# Fitting a nanobody to a greasy pocket with charged edges

## The target and its site

The target is polyphosphate kinase from the bacterium *Roseovarius*; the chain used here may be only one domain of it. Enzymes of this name build chains of phosphate.

Target sequence: MWRCLTFLCGLIVAPAAQAHPHVFVDVTLTLETDAEGRVDGVEVTWVYDPLFTMLVLSDRGLDSDADLSLTDDEKAALLGFDLQDWPEGFDGALFAYDEDGAVTLGPAEALSVGMRDGALVTRHRRPVAALEIGAGEVLRLEPYDPYYYAALSLVQMDGLPEGCAARIVPPDKEAADARVAEMGNSDDEMFFEEAKVGVHYAFSAEVTCVGS

The binder was a nanobody, a single antibody domain that reads its target mainly through three loops, CDR1 to CDR3. Both chains are numbered sequentially from their first residue.

Starting nanobody: DVQLVESGGGLVQAGGSLRVSCAASGRTFNIEVTGWFRQAPGKEREFVAAIIISNGKTYYADSVKGRFTISRDSAKNTVYLQMNSLKPEDTAVYYCAALRFIDPASGSIRSYKHYWGQGTQVTVSS

The predicted pose of the binder on its target:
């Protein structure tokens, strides 16, 4: 009895190499276009997981009656809270590419804070130098945290220019976990910071447009 | 680091009650919120209840409000979920989760880490 329990406990302790995200965020990206149909901005909606939501509200003395709703004054107190003190390389956890390579996203502008079904929801805007998506070209948007402290899931694309469509490509999590396992120190938080493994867990939005 | 162990699951008749526990061990001093999630076969994991450790503030999913009560015993580093008026649709694996403060930098989503327990089965027979 004791030997079997000890053996099973030892087997349970054997580690599997896995990434360890700390916070979970659902992402919606909304493209903005100018009068010529060129993309000139991206609105980013972050929907935070329940535990993080409740902690943010509690830490800031908000929602004192615990009904997961905010007054207009409480929303104003939160505006932009998630846009400050970004670490090097975080870059708002959004990376964009076109035919010429990386597309620079401008500084974040806070738009709103609210609650939806008990989740904290923030919106901000990233300006983009006006960009035309030509026939046969792809604009690729990847929301991810390079250090994988936050697990971002792209759940929706909105605001597509006329004649354009988006395809959301989820990560291959099994392949990402296998790649991290090959690196060795998968349970060490310092390892994840140094290896920048978050790209392997990224969703990708591929925006294509038909020529007219 | 932090380990969470659930206990108290089992089989219970509809209309009955059950109490599940989540015991935390390891570096527990920076746990900020502890909560319960559940997952029924073929469904996504869903939020059930949470308690803020520093002030005792509690939150409940609409589907369990008025029937479930979350509480804590800080001396034992244990959080309880008292489940009353149980229904067959409450049948699920119940997971304990905790969010621990990692870095004192204010306002950053990178300041926290989630921990999950192994889960405990709750089965409500009709």
């Amino acid at each position: 009895m004791w030997r079997c329990l000890t053996f099973l406990c030892g087997l349970i302790v054997a580690p599997a190499a896995q990434a360890h995200p700390h916070v979970f965020v659902d992402v919606t990206l909304t493209l903005e276009t100018d009068a010529e149909g060129r993309v000139d901005g991206v609105e980013v909606t972050w929907v935070y997981d329940p535990l993080f939501t409740m902690l943010v509200l509690s830490d800031r003395g908000l929602d004192s009656d615990a009904d997961l709703s905010l007054t207009d004054d409480e929303k104003a107190a939160l505006l932009g809270f998630d846009l400050q003190d970004w670490p090097e390389g975080f870059d708002g956890a959004l990376f964009a590419y076109d035919e010429d390579g990386a597309v620079t996203l401008g500084p974040a502008e806070a738009l709103s804070v609210g609650m939806r079904d008990g989740a904290l929801v923030t919106r901000h805007r990233r300006p983009v130098a006006a960009l035309e998506i030509g026939a046969g070209e792809v604009l690729r948007l990847e929301p991810y945290d390079p250090y994988y402290y936050a697990a971002l899931s792209l759940v929706q694309m909105d605001g597509l220019p006329e004649g354009c469509a988006a395809r959301i490509v989820p990560p291959d999590k099994e392949a990402a976990d296998a790649r991290v396992a090959e690196m060795g120190n998968s349970d060490d938080e310092m390892f994840f910071e140094e290896a920048k493994v978050g790209v392997h867990y990224a969703f990708s939005a591929e925006v294509t447009c038909v020529g007219s | 680091d932090v380990q969470l162990v659930e206990s108290g699951g089992g089989l219970v008749q509809a209309g009955g009650s059950l109490r599940v526990s989540c015991a935390a061990s390891g570096r527990t001093f920076n746990i900020e919120v502890t909560g319960w999630f559940r997952q029924a076969p073929g469904k996504e994991r869903e939020f059930v209840a949470a308690i803020i450790i520093s002030n005792g503030k509690t939150y409940y999913a609409d589907s369990v409000k008025g029937r479930f009560t979350i509480s804590r015993d800080s001396a034992k580093n244990t959080v309880y979920l008292q489940m009353n008026s149980l229904k067959p649709e409450d049948t699920a694996v119940y997971y304990c989760a905790a969010l621990r403060f990692i870095d004192p930098a204010s306002g950053s989503i990178r300041s926290y880490k989630h921990y999950w327990g192994q889960g405990t089965q709750v089965t409500v027979s009709s």

The site centers on a target helix carrying P50, L51, F52, M54, L55, S58 and D59. Beside it lies a pocket lined by V23, W46, Y48, F90, Y149 and A150. Acidic residues, including D59, D63, D145 and E193, dot the edges, and the H22 loop runs alongside. In the starting model, the binder's L99 and I109 covered greasy surface, R110 paired with the target's D145, and E32 sat uncomfortably near D59, which is also negative. Every structure and every outcome below was computed, by predicting the complex and scoring its interface; none was measured.

## CDR2 and the far end of CDR3

The first variant carried I52V+G107T. I52, in CDR2, packed against the target's M54 and S58, while G107, in CDR3, only grazed R60 and F81. The calculation saw no real difference from the start, which remained the current lead. V52 kept S58 but lost M54, as might be expected of a shorter side chain, and T107 found no lasting partner.

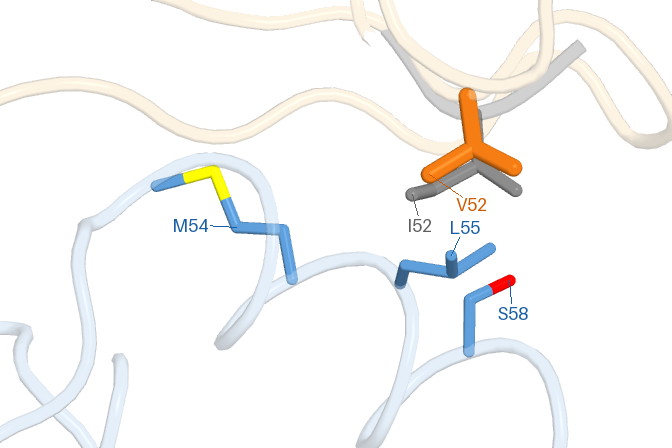
I52V beside target residues M54, L55 and S58, with the old side chain in gray, the new one in orange and the target in blue. In every panel, a dashed line is a polar contact in that particular model; the text goes by what most predictions agree on, which may be fewer bonds.

Next came I109Y+H114I, both in CDR3. I109 filled the pocket against V23, Y48, F52 and A150; H114 lay on H22 and F24 and hydrogen-bonded to H22 and D49. This variant came out ahead in the prediction and became the current lead. The binder shifted, Y109 settled on P87, F90 and Y149, and I114 kept a backbone hydrogen bond to H22. Tyrosine's aromatic ring probably suits these ring-shaped neighbors, but the two mutations cannot be credited separately.

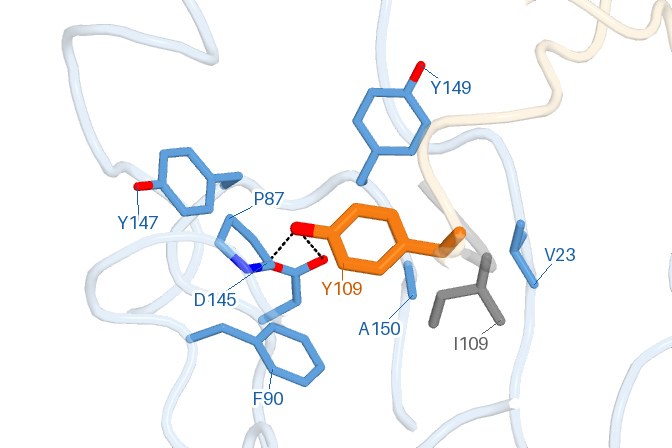
I109Y with target residues V23, P87, F90, D145, Y147, Y149 and A150.

## CDR1 and the residue facing Y149

The following variant joined E32Q in CDR1 to R110Y in CDR3. E32 touched L55 close to the like-charged D59, and R110 packed on Y149. In silico the pair matched the current lead without displacing it. Q32 removed the charge clash and Y110 gained P87, F90, Y147 and a hydrogen bond to D145, so the contacts alone do not explain the lack of improvement.

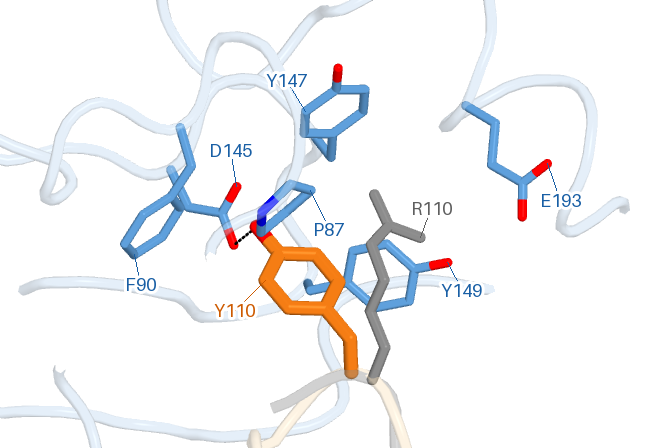
R110Y with target residues P87, F90, D145, Y147, Y149 and E193.

R110L+I114V altered the same arginine along with I114, which packed on H22 and held it through a backbone hydrogen bond. The calculation strongly disfavored this variant, and it was dropped. L110 scarcely reached Y149, although V114 kept both of its predecessor's contacts. The whole binder moved as well, and the listed contacts do not account for so large a drop.

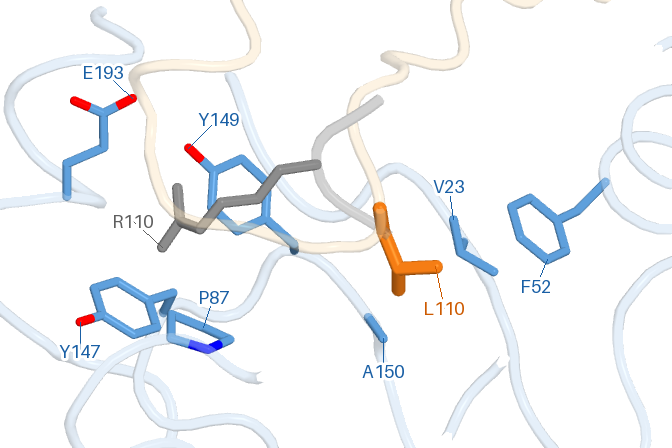
R110L with target residues V23, F52, P87, Y147, Y149, A150 and E193.

## CDR2 against the M54 helix

Y59K was a single mutation. Y59, in CDR2, packed on the target's M54 and A66. The variant is expected to help, and K59 was carried into the current lead. The lysine stayed against M54 and hydrogen-bonded to the backbone of G118, while Y109 picked up V23 and A150. Lysine probably works here because it pairs a greasy stem with a polar end.

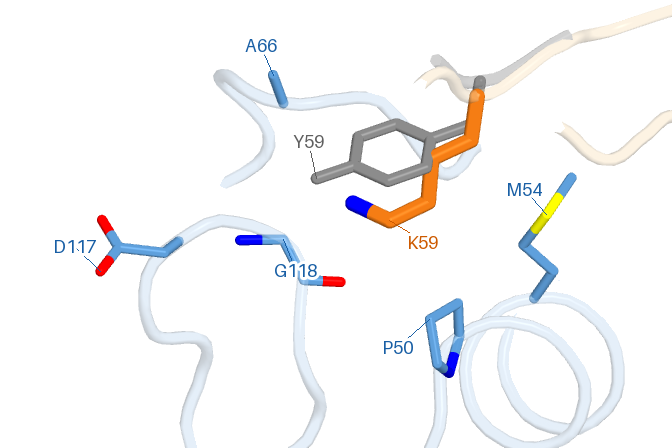
Y59K with target residues P50, M54, A66, D117 and G118.

## The pocket around Y109

E32Y+Y109F came next. E32 still sat near D59, and Y109 now packed on V23, F52, F90, Y149 and A150 while hydrogen-bonding to D145. The variant underperformed in silico, and the current lead stood. Y32 covered L55, and F109 rested on W46, Y48, F90 and A150. Phenylalanine has no hydroxyl, so the bond to D145 was gone, a plausible part of the cost.

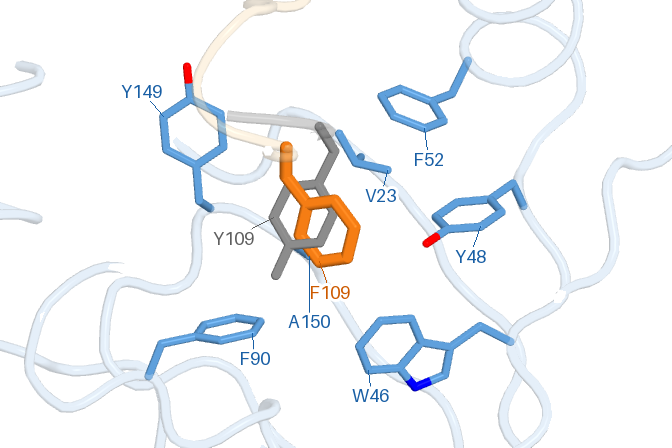
Y109F with target residues V23, W46, Y48, F52, F90, Y149 and A150.

A97Y+Y109D changed the same tyrosine together with A97, a small CDR3 residue that hardly met L51. The variant fell far behind in the prediction and was set aside. The model could not place the binder reliably, so no new contacts can be read from it. A negative charge in a greasy pocket near the acidic D145 is a likely source of trouble, though Y97 may have contributed.

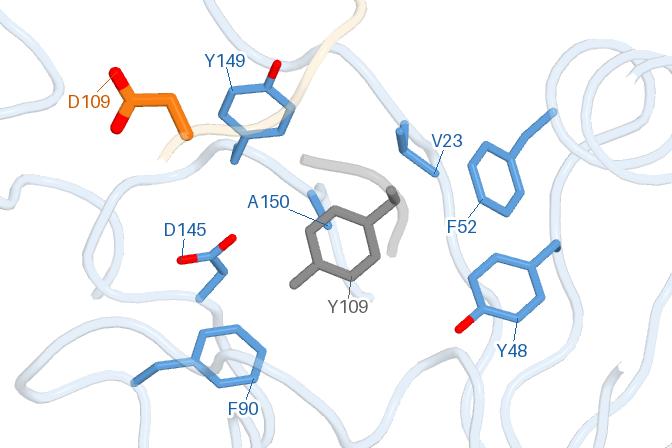
Y109D laid onto the earlier design's pose, with target residues V23, Y48, F52, F90, D145, Y149 and A150.

R110L+Y112L replaced two CDR3 neighbors. R110 packed on P87 and Y149; Y112 packed on F52 and L55 and hydrogen-bonded to D59. Both also made backbone hydrogen bonds to Y149. The prediction put this variant level with the current lead, which was kept. After a shift, both leucines held their predecessors' packing, and L112 kept its backbone bond. That retained greasy contact may have offset the lost polar ones.

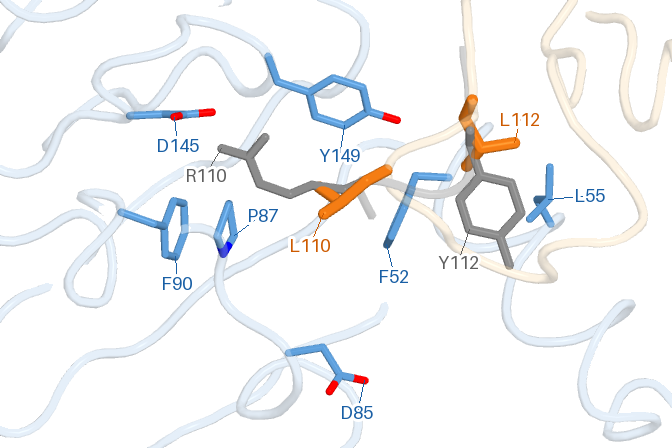
R110L and Y112L with target residues F52, L55, D85, P87, F90, D145 and Y149.

## CDR2 and the H22 loop

T58L+I114F paired T58, a CDR2 residue just brushing M54, with I114, still packed on H22 and bonded to it through its backbone. The variant is expected to hurt, so neither mutation was kept. L58 found no steady contact. F114 reached F24 and L51 as well as H22, yet Y109 lost its bond to D145; the bulkier ring may have disturbed its surroundings.

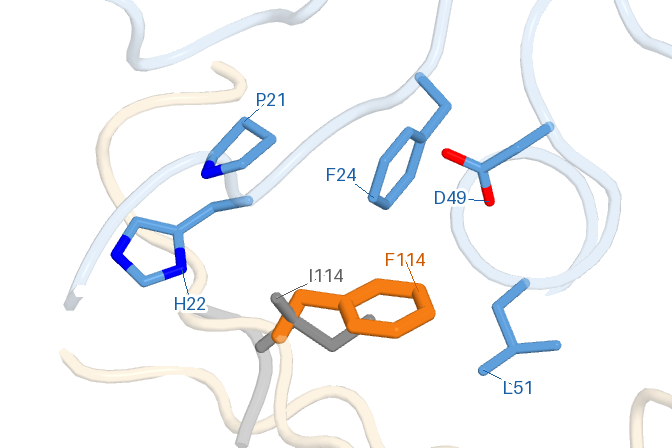
I114F with target residues P21, H22, F24, D49 and L51.

K59L+I114L tested leucine at two positions, K59 with its M54 packing and G118 bond, and I114 with its hold on H22. The calculation rated the variant on a par with the current lead, which stayed. L59 exchanged the polar bond for packing on P50, M54 and L68, while L114 repeated isoleucine's contacts. Greasy contact apparently made up for the missing charge.

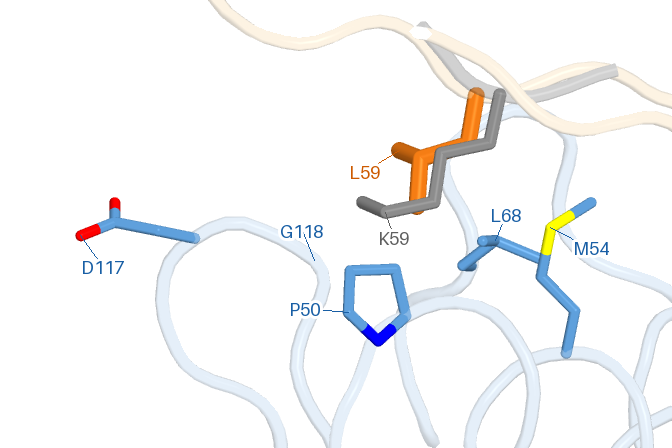
K59L with target residues P50, M54, L68, D117 and G118.

## Along CDR3

L99P+F101N altered the stretch of CDR3 over the helix. L99 packed on L51, F52 and L55, whereas F101 had no steady partner. Again the prediction showed no meaningful change, and the current lead remained. P99 kept L51 and L55, and the polar N101 hydrogen-bonded to D59. As the binder shifted, K59 lost G118 and Y109 lost D145, so gains and losses may have canceled out.

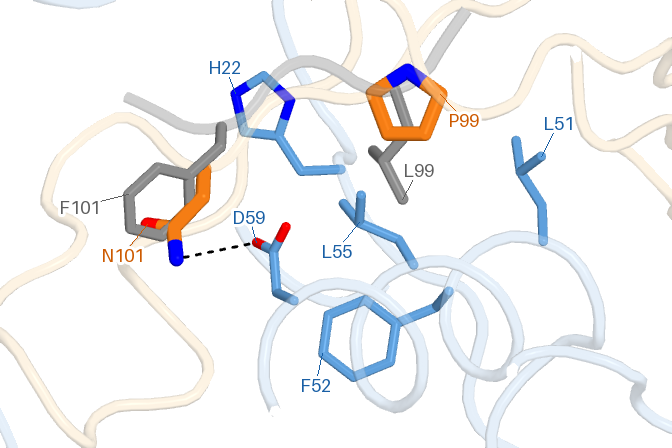
L99P and F101N with target residues H22, L51, F52, L55 and D59.

Y109P+I114H replaced the pocket tyrosine and the isoleucine on H22. The variant was heavily disfavored by the calculation and not carried forward. P109 touched V23, Y48 and F52 but lost F90, Y149 and D145. H114 actually gained contacts, with F24, L51 and D49. Proline offers neither an aromatic ring nor a hydroxyl, which may explain part of the drop.

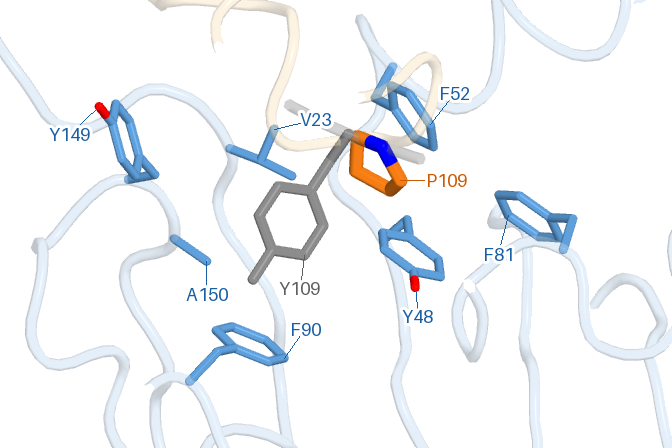
Y109P with target residues V23, Y48, F52, F81, F90, Y149 and A150.

A97F+Y109F brought phenylalanine to Y109's place again, this time beside a larger residue at 97. It came out far behind in the prediction, leaving the current lead in place. F97 packed on L51, and F109 lay among V25, W46, Y48, F90, A150 and L152. The binder shifted, and the bonds to D145 and G118 disappeared. Losing the tyrosine hydroxyl is again a reasonable suspect, but F97 cannot be cleared.

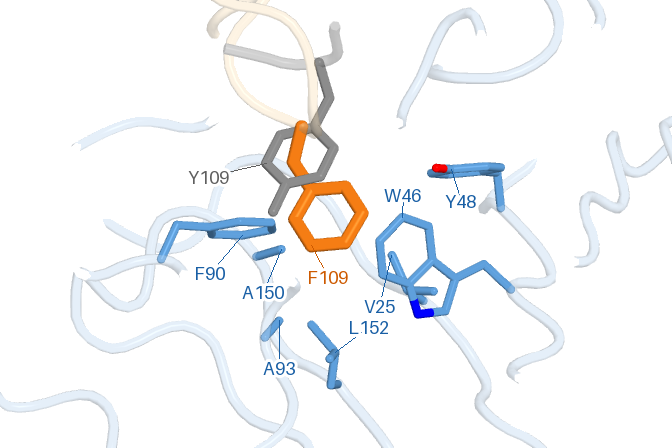
Y109F with target residues V25, W46, Y48, F90, A93, A150 and L152.

S108A+Y109R changed Y109 and its neighbor S108, which lightly touched F52, F81, D82 and Q84. The variant was predicted to perform about as well as the current lead, but did not replace it. Neither A108 nor R109 made a steady contact. Nothing in the contacts explains how the score survived the loss of the pocket tyrosine.

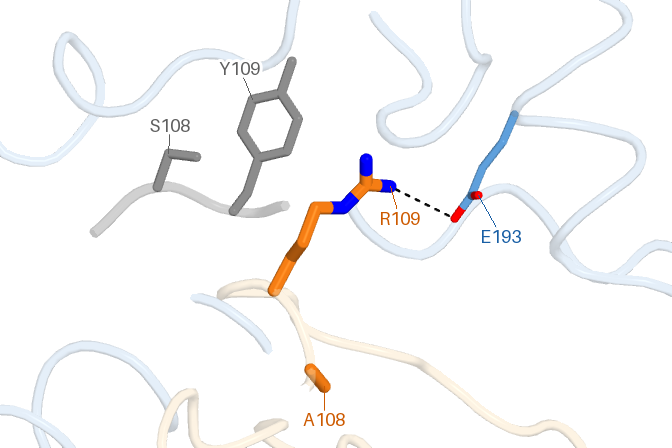
Y109R and S108A, with the old binder laid onto the new pose and target residue E193 drawn.

## CDR2 charge and the center of CDR3

I52R+K57E put charge into CDR2. I52 packed on M54 and S58, and K57 formed a salt bridge with D63. The variant came out behind in the prediction and was not adopted. R52 hydrogen-bonded to S58 but gave up M54, and E57 made only glancing contacts. Glutamate carries the same charge as D63, so it could not replace the salt bridge.

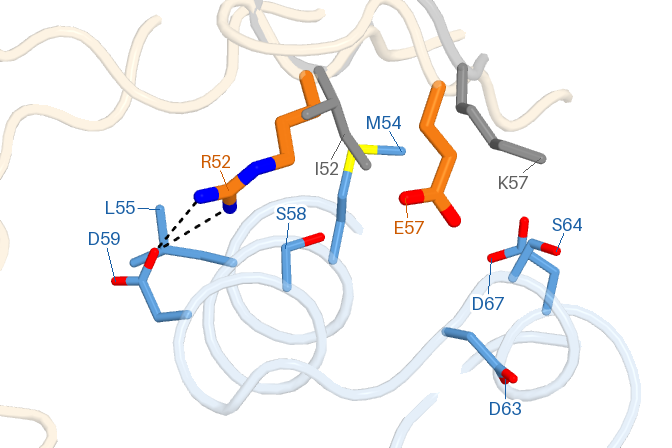
I52R and K57E with target residues M54, L55, S58, D59, D63, S64 and D67.

I52V+Y112H returned valine to position 52 and changed Y112, which packed on F52 and L55 and bonded to D59 and Y149. This variant outperformed the current lead in silico and took its place. V52 kept both M54 and S58. H112 held F52, L55 and the backbone bond to Y149, and its side chain hydrogen-bonded to the backbone of H22. Histidine's mix of ring and polar groups may suit this spot, though the gain belongs to the pair.

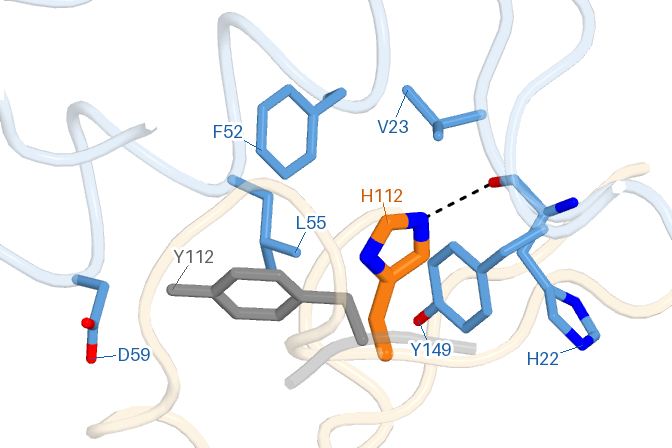
Y112H with target residues H22, V23, F52, L55, D59 and Y149.

That last variant was the overall best, predicted to be far better than the start. It carried I52V, Y59K, I109Y, Y112H and H114I.

Best design: DVQLVESGGGLVQAGGSLRVSCAASGRTFNIEVTGWFRQAPGKEREFVAAIVISNGKTKYADSVKGRFTISRDSAKNTVYLQMNSLKPEDTAVYYCAALRFIDPASGSYRSHKIYWGQGTQVTVSS

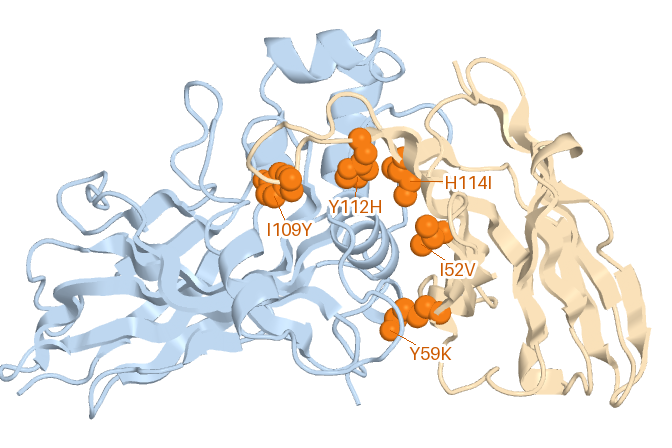
The whole final complex, with the target in pale blue, the binder in pale orange and the side chains that differ from the start as orange spheres.

## What this target wants from a binder

The predictions favor a greasy core with polar contacts at its rim. At 109, tyrosine fits best with the evidence: it fills the pocket and can bond to D145. Phenylalanine, aspartate and proline all appeared in losing variants, always with a partner mutation, while the unexplained arginine result warns against treating tyrosine as essential.

At 114, a medium-sized greasy residue is the safer choice. Isoleucine entered with a gain and leucine held level, while valine, phenylalanine and histidine appeared in losing pairs. At 112, histidine can serve both the helix and H22, and leucine was tolerated. At 59, lysine helped on its own, and leucine also seemed acceptable.

Position 52 favors a small greasy side chain against M54. Near D63, negative charge is best avoided, although the best design no longer showed K57's salt bridge, so that bond does not look essential. Large rings at 97 are a risk, but they were only seen alongside changes at 109. Position 110 remains open: leucine appeared in both a sharply worse pair and a neutral one, and the arginine that was kept is modelled pairing with E193.